Designing a minibinder for a Thermus osmotic signal transduction-like protein

The target was an osmotic signal transduction-like protein from Thermus, possibly a single domain of it: MEERMWIAEEKVSGARLEEICRMAGYTTSVDQDGDLVVHGDALKTLVVVNREKSVIHFACVFSFEPWVPEQDRLLFVNRVNDTTHVLRFSMKVQLPDILVVDYDLPFQGGVLESQIRFVLRLFHQGLPLLIALHGGAGLLR

The starting design was a 72-residue helical minibinder: MSEEDVARKRQLLYRFADLAFDIVVGNDEDSKYPAATIELLKRLVESDMSVEEFERLVDAAMKEIRERAERQ

The site was a largely helical stretch of the target from F118 to G135, with D41 and T83 nearby. The binder's first helix faced target F118, R121, L122, Q125, G126, L129, L130 and L133. A short loop led into its second helix, which ran from target Q125 past L129 and A132 to G135.

Every structure and binding effect here was predicted, not measured. Each candidate carried binder mutations and was compared with the parent sequence, the best design up to that point.

With V to S at position 25 and D to G at position 30, the binder was predicted to grip far worse. No reliable complex emerged. V25 had covered target F118 and L122, a greasy patch poorly suited to serine. Removing D30's charge from beside target D41, also negative, brought no rescue.

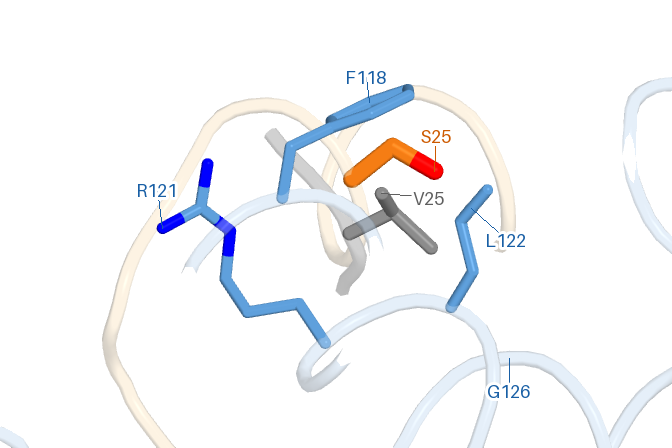
V to S at position 25 near target F118, R121, L122 and G126; close-ups show old side chains in gray, new ones in orange and target residues in blue. Here and below, any dashes link polar atoms that lie close in one sampled model; the text goes by what most predictions agree on, which may be fewer bonds.

A to S at position 17 with P to G at position 34 was likely a large setback, leaving the binder's placement uncertain. A17 had rested on target L133 and P34 on target L129. Serine adds polarity and glycine removes nonpolar surface, so either could have weakened the fit against these leucines.

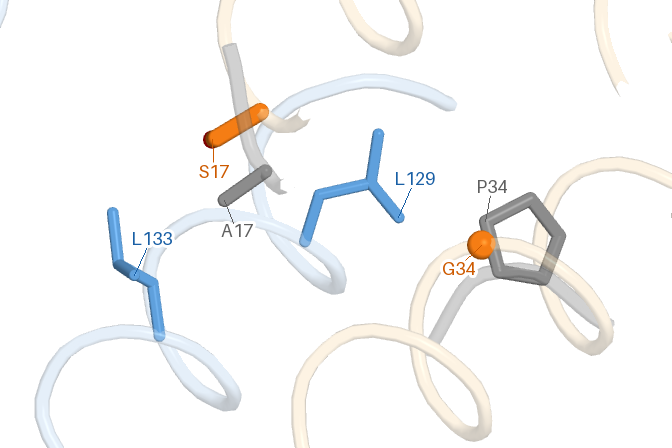
A to S at position 17 and P to G at position 34, with target L129 and L133.

According to the model, Y to R at position 14, A to S at 20, E to Y at 39 and K to L at 42 sharply decreased binding. The pose became unreliable. Y14 had lain against target L133, A20 near L129 and E39 against A132. K42 had hydrogen-bonded to the backbone of target A132 and G135, which a leucine side chain cannot do.

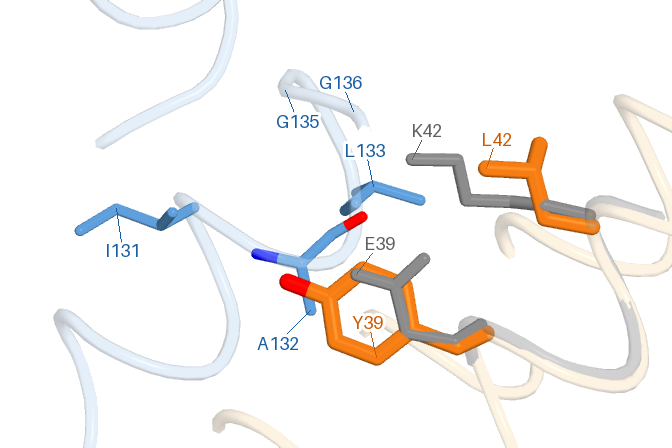
K to L at position 42 and E to Y at 39, overlaid on the parent's pose, with target A132, L133 and G135.

L to Y at position 13, A to L at 20, E to N at 29 and S to L at 31 amounted to a steep predicted downgrade. No trustworthy pose was found. L13 had met target L133 and S31 had hydrogen-bonded to target Q125, while A20 and E29 only grazed the target. The bulkier replacements may have crowded the interface.

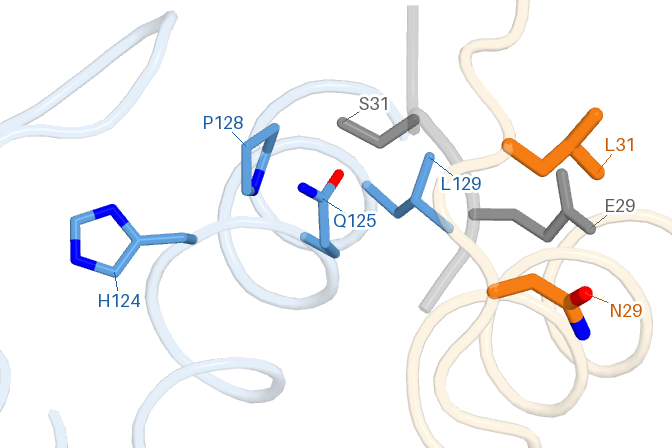
S to L at position 31 and E to N at 29, overlaid on the parent's pose, with target Q125, P128 and L129.

With L to W at position 13, F to I at 21 and E to D at 29, the modelled grip was far weaker. The binder could not be placed with confidence. F21 had lain over target G126, between L122 and L130. Glycine leaves room for a flat ring, which branched isoleucine probably filled poorly, though the bulky W13 was also a suspect.

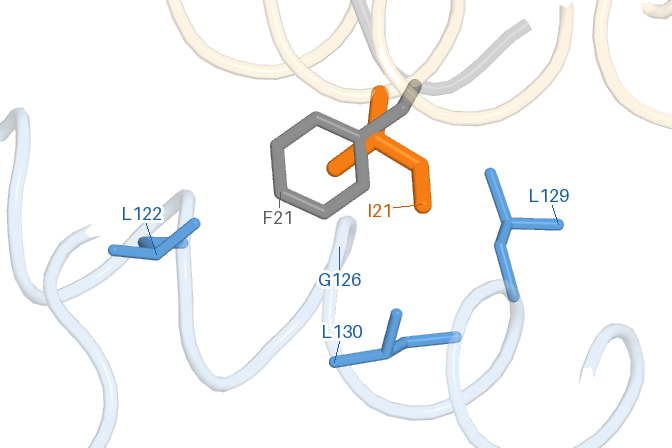
F to I at position 21, with target L122, G126, L129 and L130.

V to T at position 24, D to E at 30, S to T at 31 and K to R at 42 were likely a wash. T24 kept valine's contacts with target Q125 and L129, and E30 no longer sat by target D41. T31 still hydrogen-bonded to target Q125 but traded L129 for P128. R42 lay against target G135 without lysine's hydrogen bonds, while binder D28 and E29 gained bonds to target Q125. Gains and losses apparently balanced, and the parent stayed.

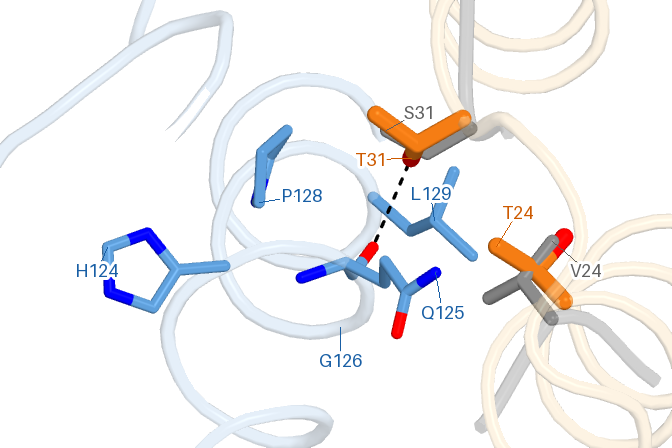
S to T at position 31 and V to T at 24, with target Q125, P128 and L129.

The model indicated that L to M at position 13, V to E at 25 and P to I at 34 greatly decreased binding. It gave no dependable complex. Burying glutamate against target F118 and L122 would be costly, although the residues facing target L133 and L129 had changed too.

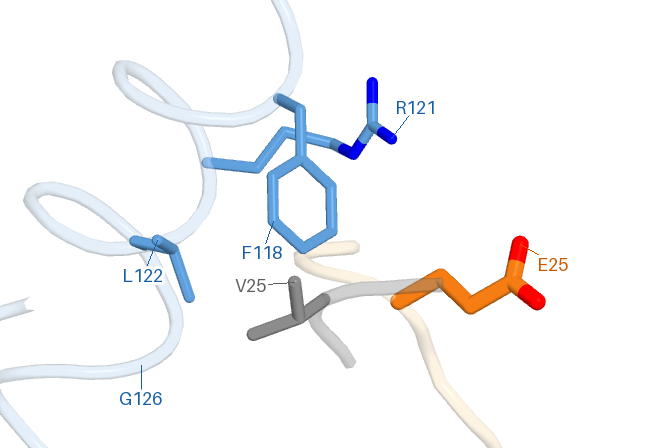
V to E at position 25, overlaid on the parent's pose, with target F118, R121 and L122.

D to G at position 28, K to D at 32, I to M at 38 and K to Q at 42 made a predicted downgrade. G28 only brushed target R121, and D32 lost lysine's faint contact with target D41. M38 kept target A132 and L133 but let go of L129, and Q42 lacked lysine's hydrogen bonds. The second helix seemed less well seated.

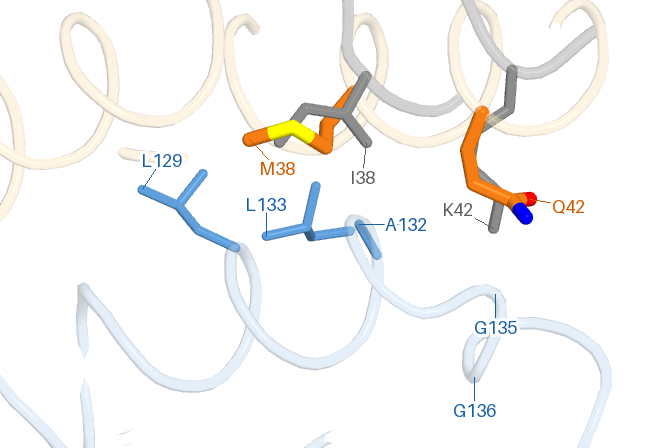
I to M at position 38 and K to Q at 42, with target L129, A132, L133 and G135.

With G to N at position 26, S to P at 31 and K to R at 42, the binder was expected to grip better. P31 gave up serine's hydrogen bonds but nestled against target Q125, P128 and L129, and binder F21 also reached target L129. N26 skimmed target F118, and R42 lay against target G135. Proline suits the start of a helix and may have stiffened it while adding nonpolar contact, though its share was not isolated. This became the parent sequence.

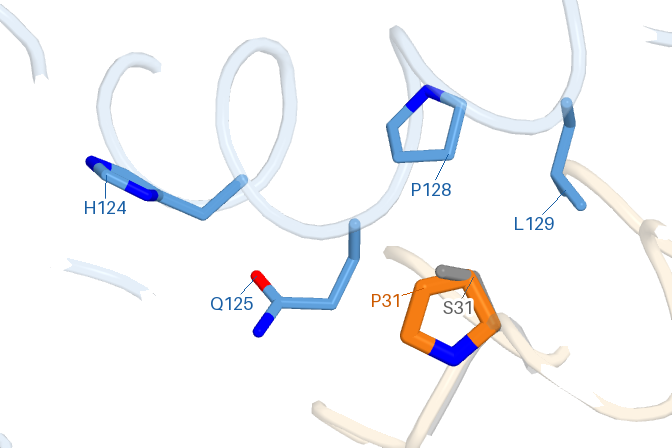
S to P at position 31, with target Q125, P128 and L129.

N to Y at position 26, P to Y at 31, A to W at 35 and R to L at 42 were likely a major setback. Y26 met target F118, W35 met P128 and L42 met L133, and binder K32 formed a salt bridge with target D41. Yet both position 31 and F21 lost target L129. The large rings may have displaced the helices, outweighing the new contacts.

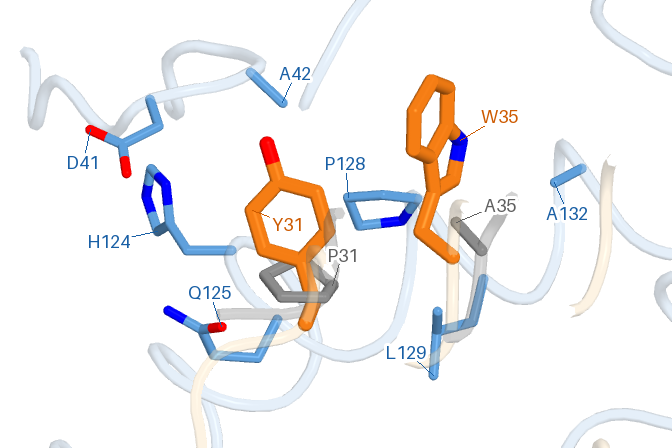
P to Y at position 31 and A to W at 35, with target D41, Q125, P128 and L129.

According to the model, P to S at position 31 with E to V at 39 decreased binding. Serine recovered its hydrogen bonds to target Q125 but lost P128, while V39 hardly reached target A132. This suggested that proline's fit was worth more than those bonds, although valine may have contributed to the decline.

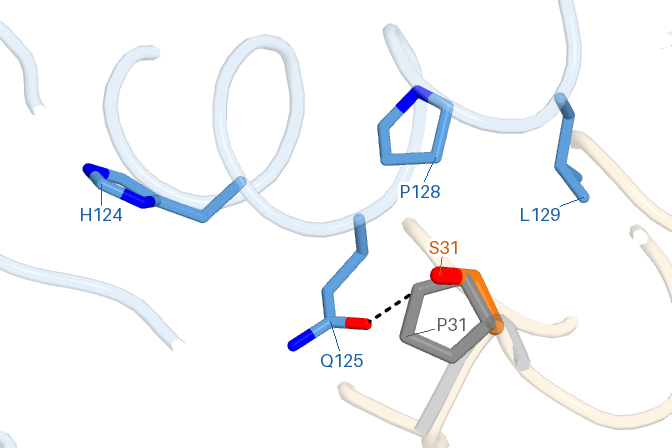
P to S at position 31, with target Q125, P128 and L129.

L to A at position 13, Y to R at 14, N to F at 26 and P to N at 31 were a large computed downgrade. A13 lost target L133, and R14 only grazed target T83 and L133, where tyrosine had sat firmly. N31 hydrogen-bonded to target Q125 but lost P128. F26 gained target F118, apparently too little to offset the exposure of L133.

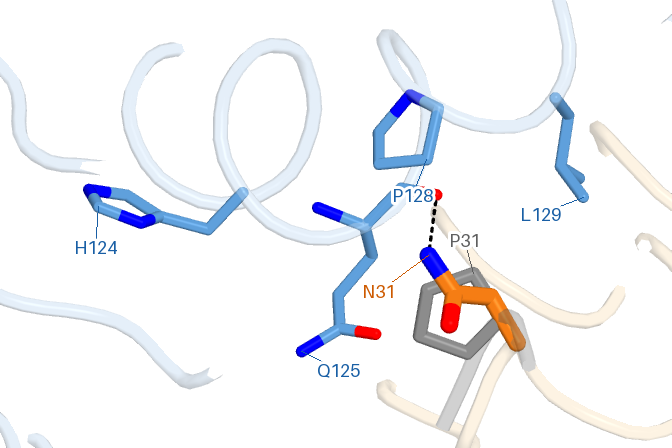
P to N at position 31, with target Q125, P128 and L129.

With L to V at position 13 and F to A at 21, the predicted grip was far worse. Valine scarcely reached target L133. Alanine gave up target L122, G126 and L130 and only brushed L129. Both mutations removed nonpolar bulk, probably leaving gaps that new contacts elsewhere could not repay.

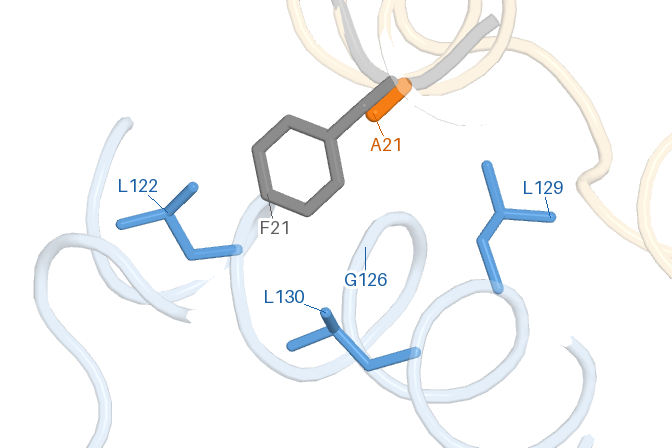
F to A at position 21, with target L122, G126, L129 and L130.

F to Y at position 21 with I to T at 38 was likely a setback. Tyrosine kept the ring's contacts and added target H85, while threonine lost target L129. The cost could have come from burying tyrosine's hydroxyl or from the smaller, more polar residue at 38.

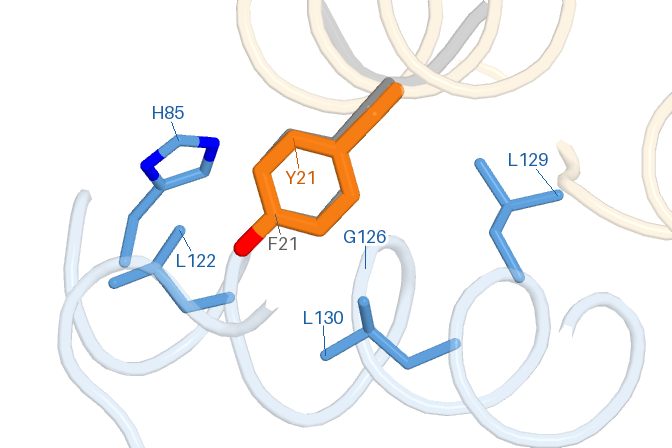
F to Y at position 21, with target H85, L122, G126, L129 and L130.

In the model, E to L at position 29 and D to A at 48 increased binding. L29 only skirted target Q125, as glutamate had, and position 48 stayed off the interface. Both mutations removed negative charge, but the contacts did not explain the gain. This candidate became the parent sequence.

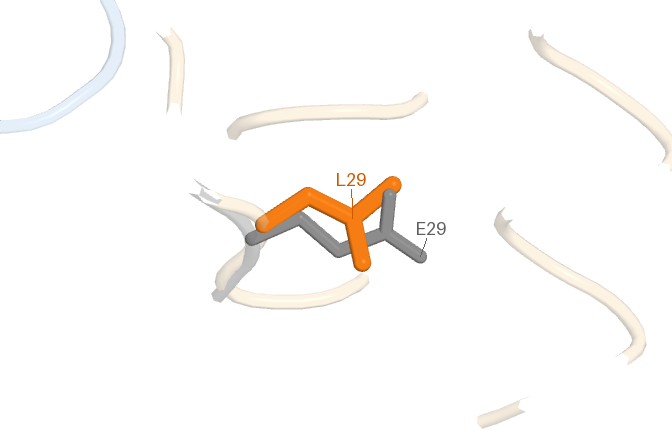
E to L at position 29, with no target residue close enough to draw.

E to V at position 39 with R to A at 71 was a predicted downgrade. V39 sat more firmly on target A132, binder R42 hydrogen-bonded to the backbone of target L133, and position 71 made no steady contact. The contacts offered no explanation, but V39 had now featured in two weaker candidates.

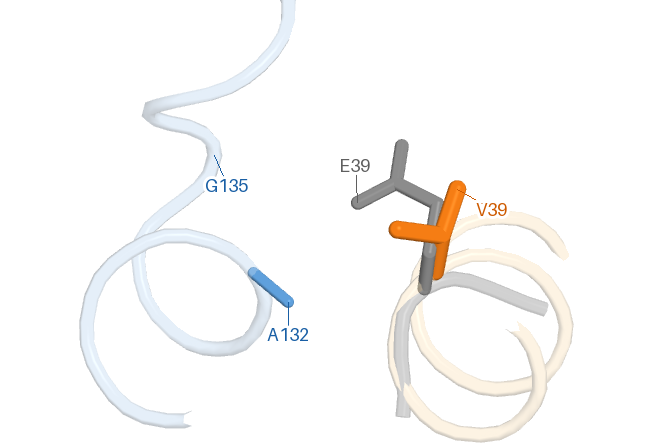
E to V at position 39, with target A132 and G135.

With Q to E at position 11, P to A at 34, A to D at 48 and A to G at 61, the binder was predicted to grip better. Of these, only position 34 touched the target: alanine settled against target L129, which proline had by then only grazed, while binder P31 lost that leucine. A small, helix-friendly residue may have seated better, though the other mutations could have contributed. This became the parent sequence, with D48 restored.

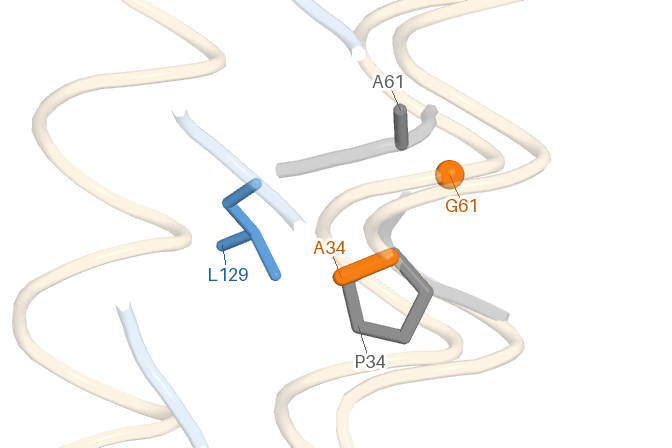
P to A at position 34 and A to G at 61, with target L129.

V to I at position 25, L to N at 29, A to V at 35 and R to H at 42 were likely a setback. I25 added packing against target R121, while N29 and H42 kept their predecessors' contacts. V35 pressed on target P128 and L129, but binder P31 lost the former and binder A34 and I38 the latter. Valine may have propped the second helix away.

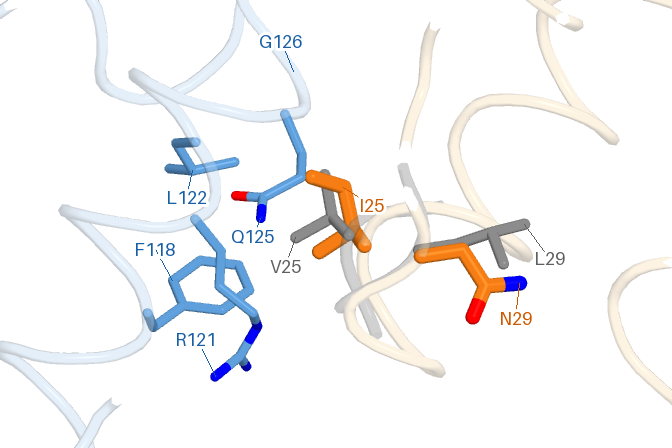
V to I at position 25 and L to N at 29, with target F118, R121, L122 and Q125.

According to the model, A to G at position 20, A to F at 34 and E to G at 39 decreased binding. F34 still met target L129, but both glycines lost their light contacts with the target. Glycine tends to loosen helices, and the ring may have been too large for its place.

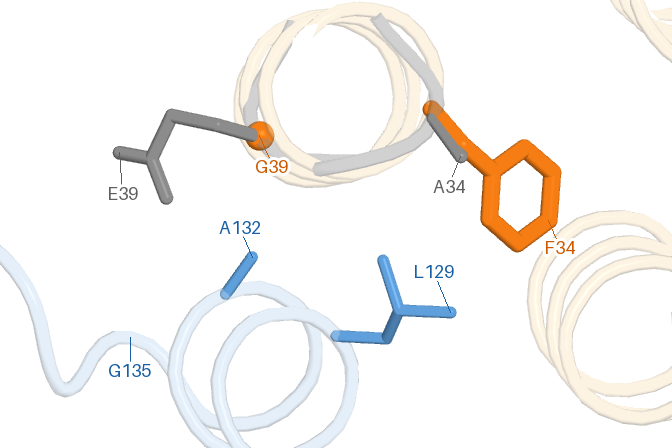
A to F at position 34 and E to G at 39, with target L129, A132 and G135.

The best design carried E11, N26, L29, P31, A34, R42 and G61. It had a confidently modelled interface and was predicted to bind far better than the start: MSEEDVARKRELLYRFADLAFDIVVNNDLDPKYAAATIELLRRLVESDMSVEEFERLVDAGMKEIRERAERQ

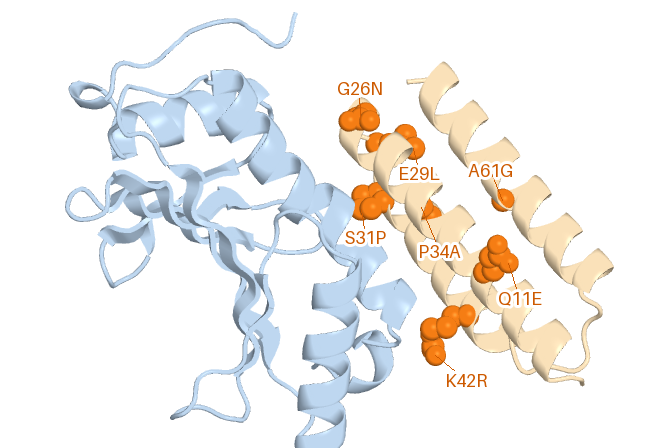
The final complex, with the target in pale blue, the binder in pale orange and side chains that differ from the start as orange spheres.

The predictions favored a close nonpolar fit along the target's helix, though mutations always came in groups, so each preference remained an inference. On the binder's first helix, that meant L13, Y14 and A17 around target L133, a phenylalanine at 21 over target G126 and its neighboring leucines, and valine at 25 against target F118 and L122. Position 24, facing target Q125 and L129, appeared to accept valine or threonine.

On the second helix, the predictions favored proline at 31 against target Q125 and P128, alanine at 34 and isoleucine at 38 against target L129, and a long, positive side chain at 42 near target G135. Small residues at 20 and 35 and glutamate at 39 were best left alone. They disfavored polar residues at 25, shrinking 13 or 21, and large side chains at 26, 31, 34 or 35. Extra contacts or hydrogen bonds were no guarantee of better predicted binding, especially when the cover over target L129 or L133 slipped.